Scientist: How does a nanobody grip a surface made mostly of loops, where arginines and acidic groups sit among aromatic rings and prolines? That is the problem posed by this site on tRNA pseudouridine synthase A from Synergistales.

The target sequence: MARYAMQVSYKGKDFSGWQKQPNSRTVQGVLESALELLAGHPVTVYGAGRTDKGVHALGQVASFDLNRHWAPEKLLLAVNAHLPKDVRVMRMRYVDNSFHARYSALWREYVYFIWTGRVCFPHFSDYVWHRKQKWDISKARRACKLFWGTKDYRAFCRKSECPPSAFRTIHKAEVFSRGDLVWFRVRGDSFLTNMVRIMVGTLDYICTGKKDIDYLEELLQGKAERPDAGPTAPADGLFFWRVGYPWSLW

The starting nanobody: QVQLQESGGGLVQAGGSLRLSCAASGSISSFFRVDWDRQAPGKQRELVATILFAGITAYADSVKGRFTISRDNAKNTVYLQMNSLKPEDTAVYYCNARKPRGPDDYDYYWGQGTQVTVSS

Colleague: It has to match charges while covering nonpolar patches. Every structure and binding effect here is a computer prediction, with nothing measured. Numbering runs sequentially along each chain, without an antibody scheme. Initially, the binder's CDR1 and CDR2 lie against target Tyr103, Leu106 and Pro246, while CDR3 reaches target Arg50, Arg102 and Arg168.

Scientist: What does the first round, Lys99Glu in CDR3, do?

Colleague: It comes out behind the starting design in the prediction. Neither side chain holds a lasting contact with the target, so direct contacts don't explain the loss. Reversing the charge might disturb the loop. Lys99 stays.

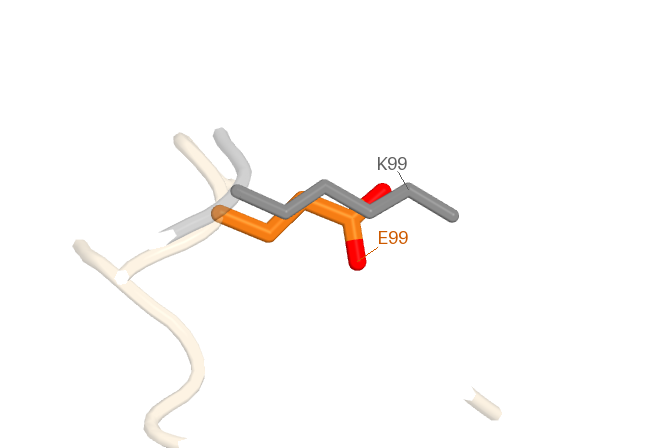
Lys99Glu has no target residue near enough to draw; close-ups show old side chains in gray, new ones in orange and target residues in blue. Here and below, any dashes link polar atoms that lie close in one sampled model; some don't hold up in repeat predictions, and the text doesn't count them.

Scientist: And Tyr108His, further along CDR3?

Colleague: That is about level by the score. Tyrosine hydrogen-bonds to target Thr169, whereas the smaller histidine only grazes target Ser165, Phe167 and Arg168. That bond appears dispensable, and the starting design remains the running best.

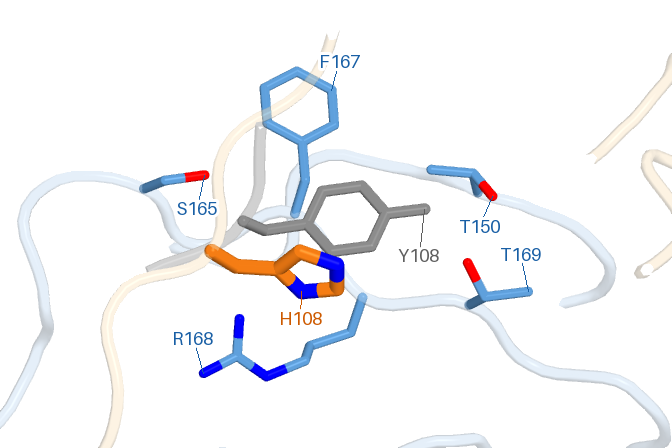
Tyr108His beside target Ser165, Phe167, Arg168 and Thr169.

Scientist: What about Ala58Asn in CDR2?

Colleague: It is expected neither to help nor to hurt. Both residues rest against target Leu106 and Pro246, nonpolar side chains that offer an amide no hydrogen bond. Ala58 is retained.

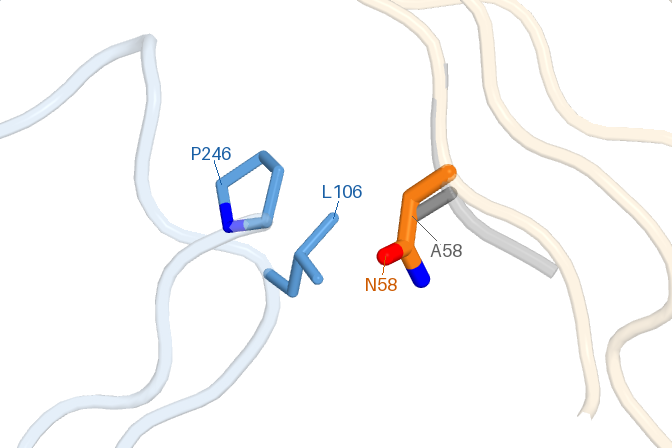
Ala58Asn with target Leu106 and Pro246.

Scientist: How does Phe53Tyr/Asp104Ser fare, spanning CDR2 and CDR3?

Colleague: The pair is superior by the score and becomes the running best. The binder's Tyr53 keeps phenylalanine's packing on target His100 and Tyr103 and adds Ser98. Its Ser104 still lies against target Arg50 but gives up aspartate's salt bridge. Elsewhere, binder Gly102 gains a backbone hydrogen bond to target Arg102. Broader packing may outweigh the lost charge pair, though neither mutation can be credited separately.

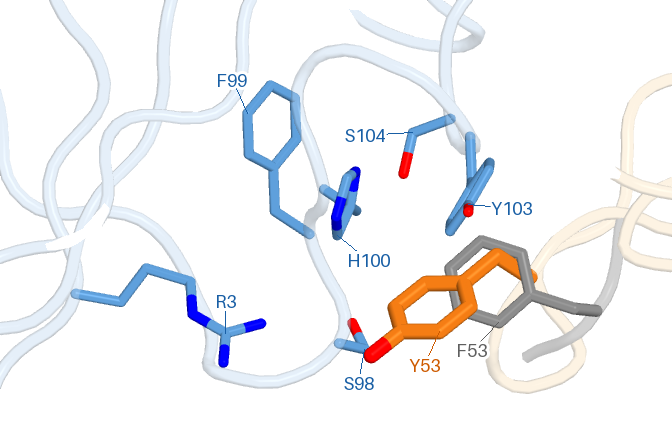
Phe53Tyr among target Ser98, His100 and Tyr103.

Scientist: Suppose that is followed by Tyr53Leu.

Colleague: The design is then less likely to bind, by the model. Tyrosine covers target Ser98, His100 and Tyr103, while leucine maintains none of those contacts. A flat ring probably fits this patch better than a shorter, branched chain, so Tyr53 stays.

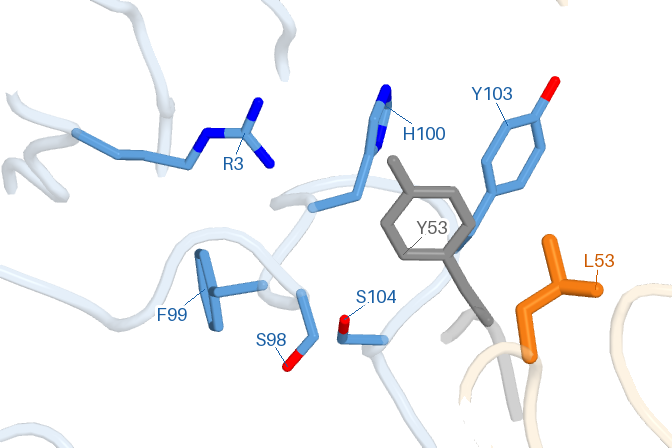
Tyr53Leu near target Ser98, His100 and Tyr103.

Scientist: Back in CDR3, what comes of Tyr106Asp?

Colleague: It comes out ahead in the prediction and is carried forward. Tyrosine hydrogen-bonds to target Arg102 and Arg108, packs against Arg102 and Ser190, and makes a backbone bond to Arg168. Aspartate trades all that for a salt bridge with target Arg102, and neighbouring binder Asp105 gains one with target Arg50. Among these arginines, complementary charge seems to be worth more than bulk.

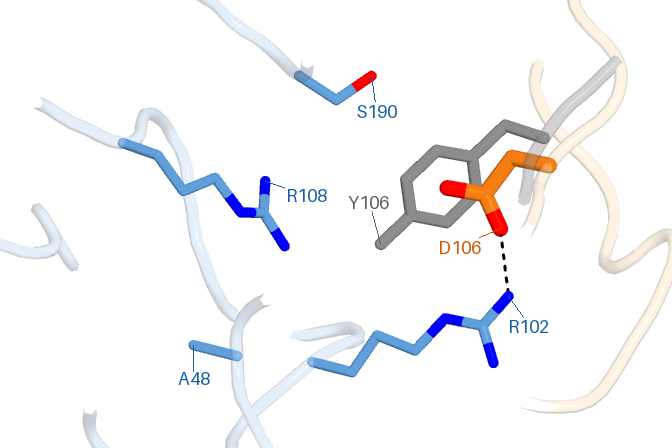
Tyr106Asp with target Arg102, Arg108 and Ser190.

Scientist: And Arg33Lys/Asp106Ala, in CDR1 and CDR3?

Colleague: Those are expected to hurt badly, and both are dropped. Binder Arg33 hydrogen-bonds to the backbone of target Ala105 and Leu106 and packs against that leucine. Lysine, lacking arginine's broad array of hydrogen-bond donors, pairs with target Asp189 instead. Alanine, meanwhile, surrenders the salt bridge to target Arg102. Either loss could matter.

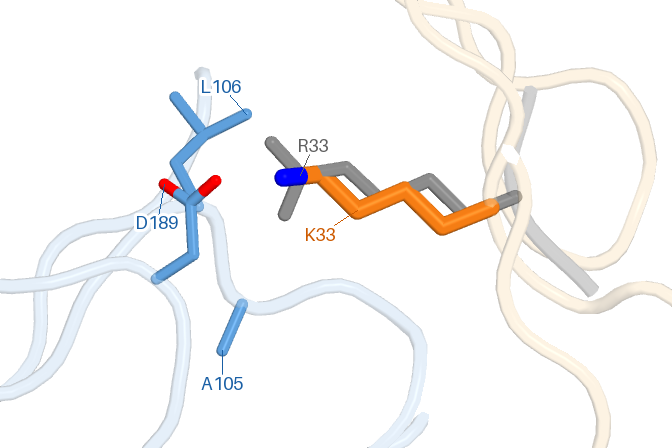
Arg33Lys near target Ala105, Leu106 and Asp189.

Scientist: Where does Ala54Lys/Tyr108His, in CDR2 and CDR3, land?

Colleague: It is more likely to bind, by the model, so both mutations enter the running best. Lysine touches target Ser98, as alanine does. In this background, histidine and tyrosine alike pack on target Arg168 and hydrogen-bond to Ser190. The one addition is a hydrogen bond from binder Ser104 to target Gln19, so the mutated residues' own contacts don't explain the gain. Tyr108His alone is neutral in the starting design, but that cannot settle its role here.

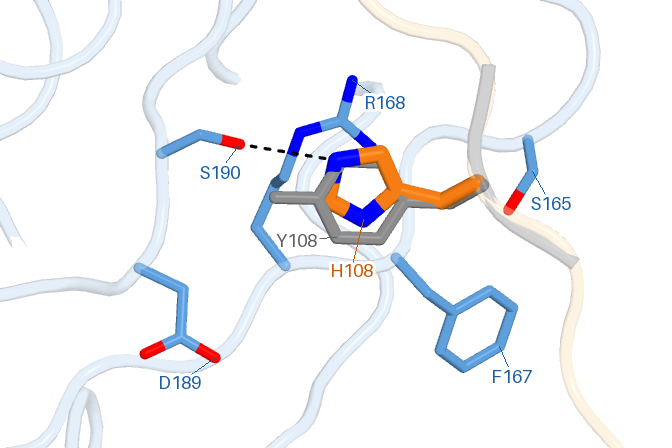
Tyr108His alongside target Arg168 and Ser190.

Scientist: What happens with Leu52Val/Tyr53Phe in CDR2?

Colleague: The result is inferior by the score and is set aside. Binder Leu52 sits against target Ser104, Leu106 and Pro246, which the shorter valine merely brushes. Phenylalanine preserves tyrosine's contacts and adds target Phe99. Lost reach at binder position 52 is a plausible cause, although the missing hydroxyl may contribute.

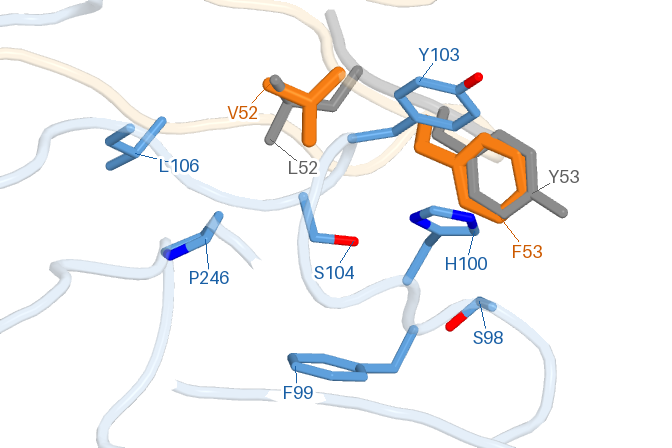
Leu52Val/Tyr53Phe with target His100, Tyr103, Ser104, Leu106 and Pro246.

Scientist: How about Tyr53Arg/Gly102Lys, in CDR2 and CDR3?

Colleague: In the prediction, it falls behind. Arginine keeps target Tyr103 but lets go of Ser98 and His100. Lysine loses glycine's backbone bond to target Arg102, and binder Ser104 separates from target Gln19 and Arg50. The loop may need glycine's flexibility, or dislike another positive charge. Neither mutation is kept.

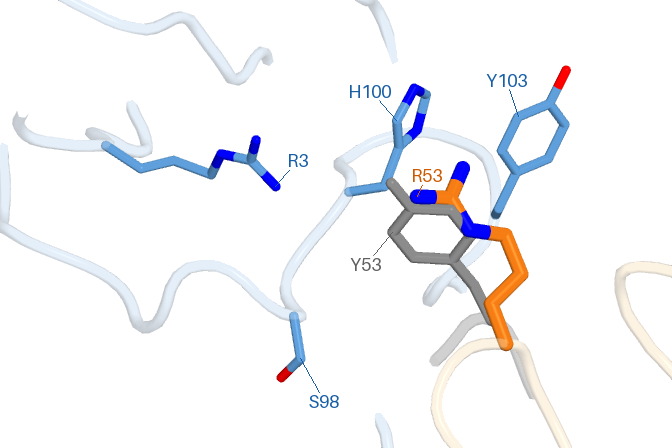
Tyr53Arg beside target Ser98, His100 and Tyr103.

Scientist: Take Ser104Arg/Asp106Tyr, both in CDR3.

Colleague: That design is far inferior by the score and is discarded. Arginine forms a salt bridge with target Glu161, but loses serine's bond to target Gln19 and presses against the like-charged Arg50. Tyrosine exchanges the bridge to target Arg102 for packing and a hydrogen bond at Ser190. Binder Asp105 also loses its bridge to target Arg50. Together they probably spoil the loop's charge match.

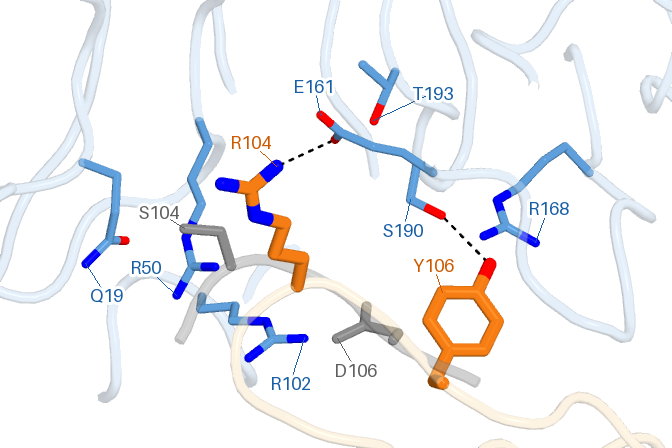
Ser104Arg/Asp106Tyr among target Gln19, Arg50, Arg102, Glu161 and Ser190.

Scientist: What is the outcome for Phe32Ser/Pro100Leu, in CDR1 and CDR3?

Colleague: By the model, it is much less likely to bind, so the running best stands. Both positions touch target Tyr103 before and after, which leaves the size of the drop unexplained. Serine offers less surface than phenylalanine, and leucine lacks proline's rigidity, so the fit may loosen. Binder Tyr53 and Arg101 also slip off target Ser98 and Pro163, respectively.

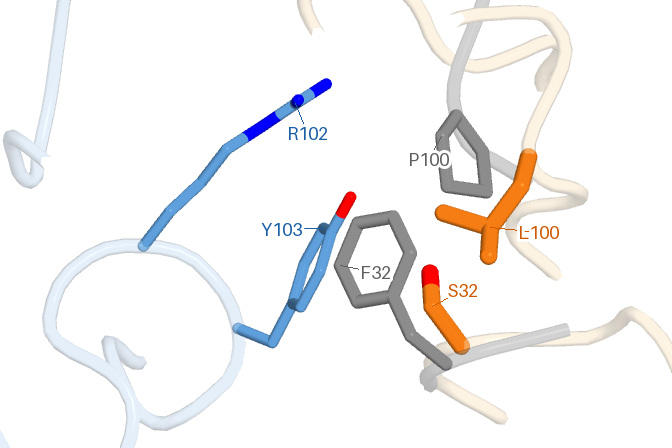
Phe32Ser/Pro100Leu near target Arg102 and Tyr103.

Scientist: Does Asp107Glu in CDR3 change anything?

Colleague: The prediction is roughly a tie. Aspartate only skims target Pro163 and Pro164, and glutamate skims Pro164. With the same charge and so little contact, the extra length has little to act on. Asp107 remains.

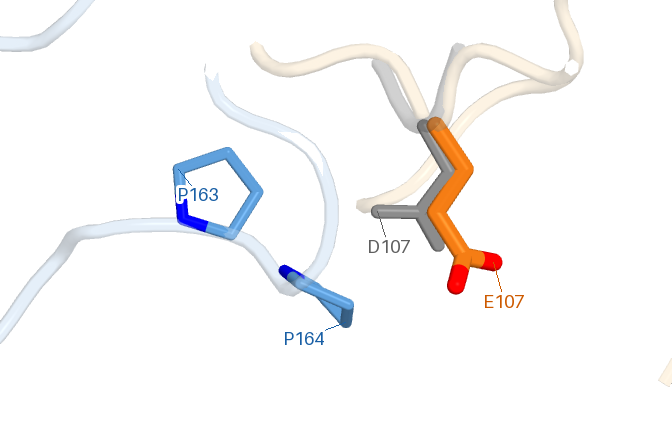
Asp107Glu by target Pro163 and Pro164.

Scientist: And Ser104Tyr/Asp105Val in the same loop?

Colleague: It is about as likely to bind, by the model, and isn't adopted. Tyrosine loses serine's bond to target Gln19 but spreads over target Trp18, Gln19, Gly47, Gly49 and Arg50, hydrogen-bonding to Trp18 and the Gly47 backbone. Valine keeps the backbone bond to target Arg102, while shedding both the bridge to Arg50 and an unfavorable approach to Glu161. Gains and losses may cancel.

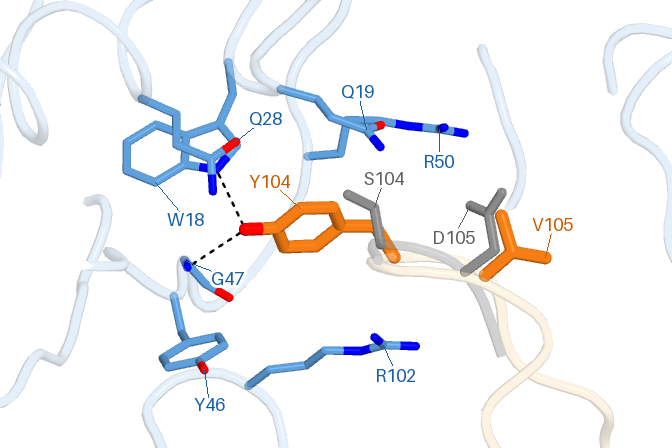
Ser104Tyr/Asp105Val with target Trp18, Gln19, Gly47, Arg50 and Arg102.

Scientist: What of Phe32Val/Gly102Val, in CDR1 and CDR3?

Colleague: The combination is expected to hurt, and it is left out. Binder Val32 still meets target Tyr103, though without a ring. Binder Val102 loses the backbone bond to target Arg102, just as lysine does. That suggests the bond depends on glycine, but neither replacement is seen alone.

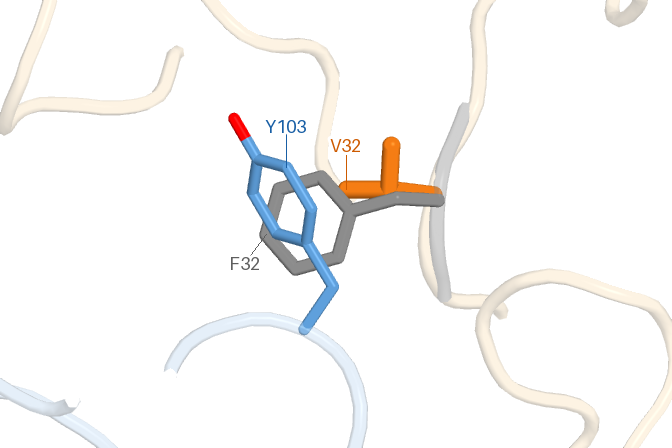
Phe32Val against target Tyr103.

Scientist: How does Ser104Gln/Asp106Trp in CDR3 compare?

Colleague: It comes out behind the running best in the prediction and goes no further. Glutamine touches target Gln19 and Arg50 without serine's hydrogen bond. Tryptophan packs on target Arg102 and Tyr103 and makes a backbone bond to Arg168, but cannot form aspartate's salt bridge. The added surface apparently fails to compensate.

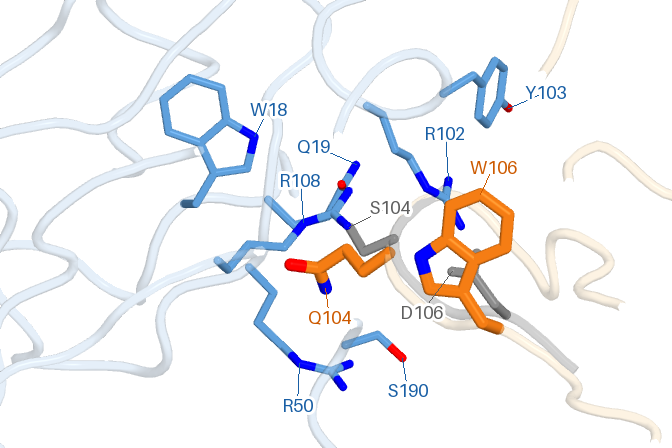
Ser104Gln/Asp106Trp amid target Gln19, Arg50, Arg102 and Tyr103.

Scientist: And Asp106Leu in CDR3, on its own?

Colleague: By the score it is inferior, so aspartate stays. Leucine makes only glancing contact with target Arg102, Arg168 and Ser190. The salt bridge disappears, along with binder Ser104's bond to target Gln19. Since leucine is similar to aspartate in shape, this points to the charge as what matters.

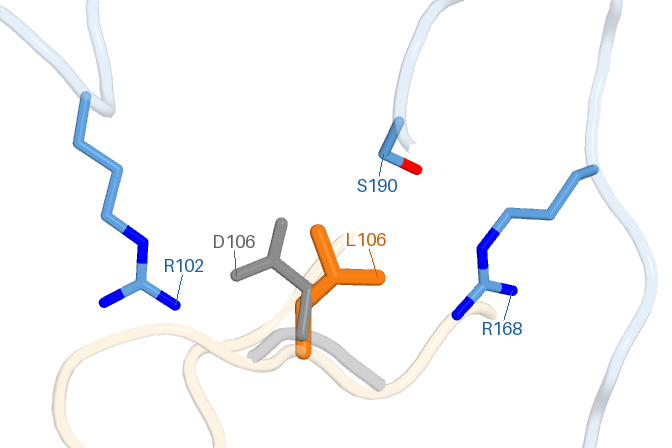
Asp106Leu near target Arg102, Arg168 and Ser190.

Scientist: Which design is best overall?

Colleague: The one carrying Phe53Tyr/Ala54Lys/Asp104Ser/Tyr106Asp/Tyr108His. It comes out far ahead of the start in the prediction, with a confidently modelled interface.

Its sequence: QVQLQESGGGLVQAGGSLRLSCAASGSISSFFRVDWDRQAPGKQRELVATILYKGITAYADSVKGRFTISRDNAKNTVYLQMNSLKPEDTAVYYCNARKPRGPSDDDHYWGQGTQVTVSS

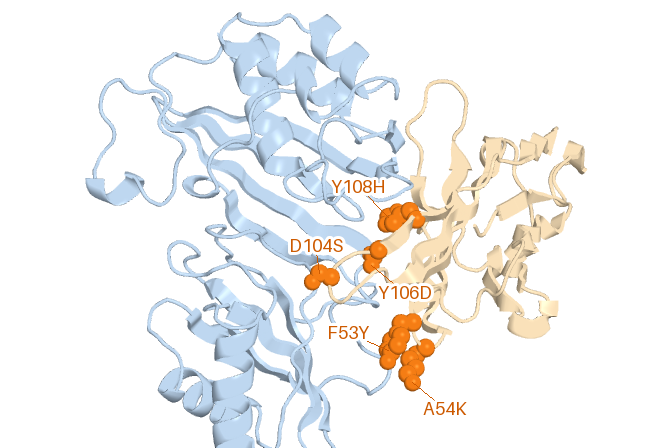
The final complex, with the target in pale blue, the binder in pale orange and side chains differing from the start as orange spheres.

Scientist: So what does this target want from a binder?

Colleague: The predictions most clearly favor an aspartate at binder position 106, paired with target Arg102, and an aromatic ring at 53, with tyrosine covering target Ser98, His100 and Tyr103.

With less certainty, because the mutations come in pairs, they favor keeping binder Phe32 and Pro100 against target Tyr103, Arg33 bonded to the backbone of target Ala105 and Leu106, Leu52 reaching target Pro246, and Gly102 free of a side chain. A neutral hydrogen-bonding residue such as serine suits binder position 104, near target Gln19. Binder positions 58, 107 and 108 tolerate the substitutions tried.

The predictions argue against neutral residues at binder position 106, leucine at 53, glutamate at 99, smaller side chains at 32 and 52, and added positive charge facing target Arg50 and Arg102.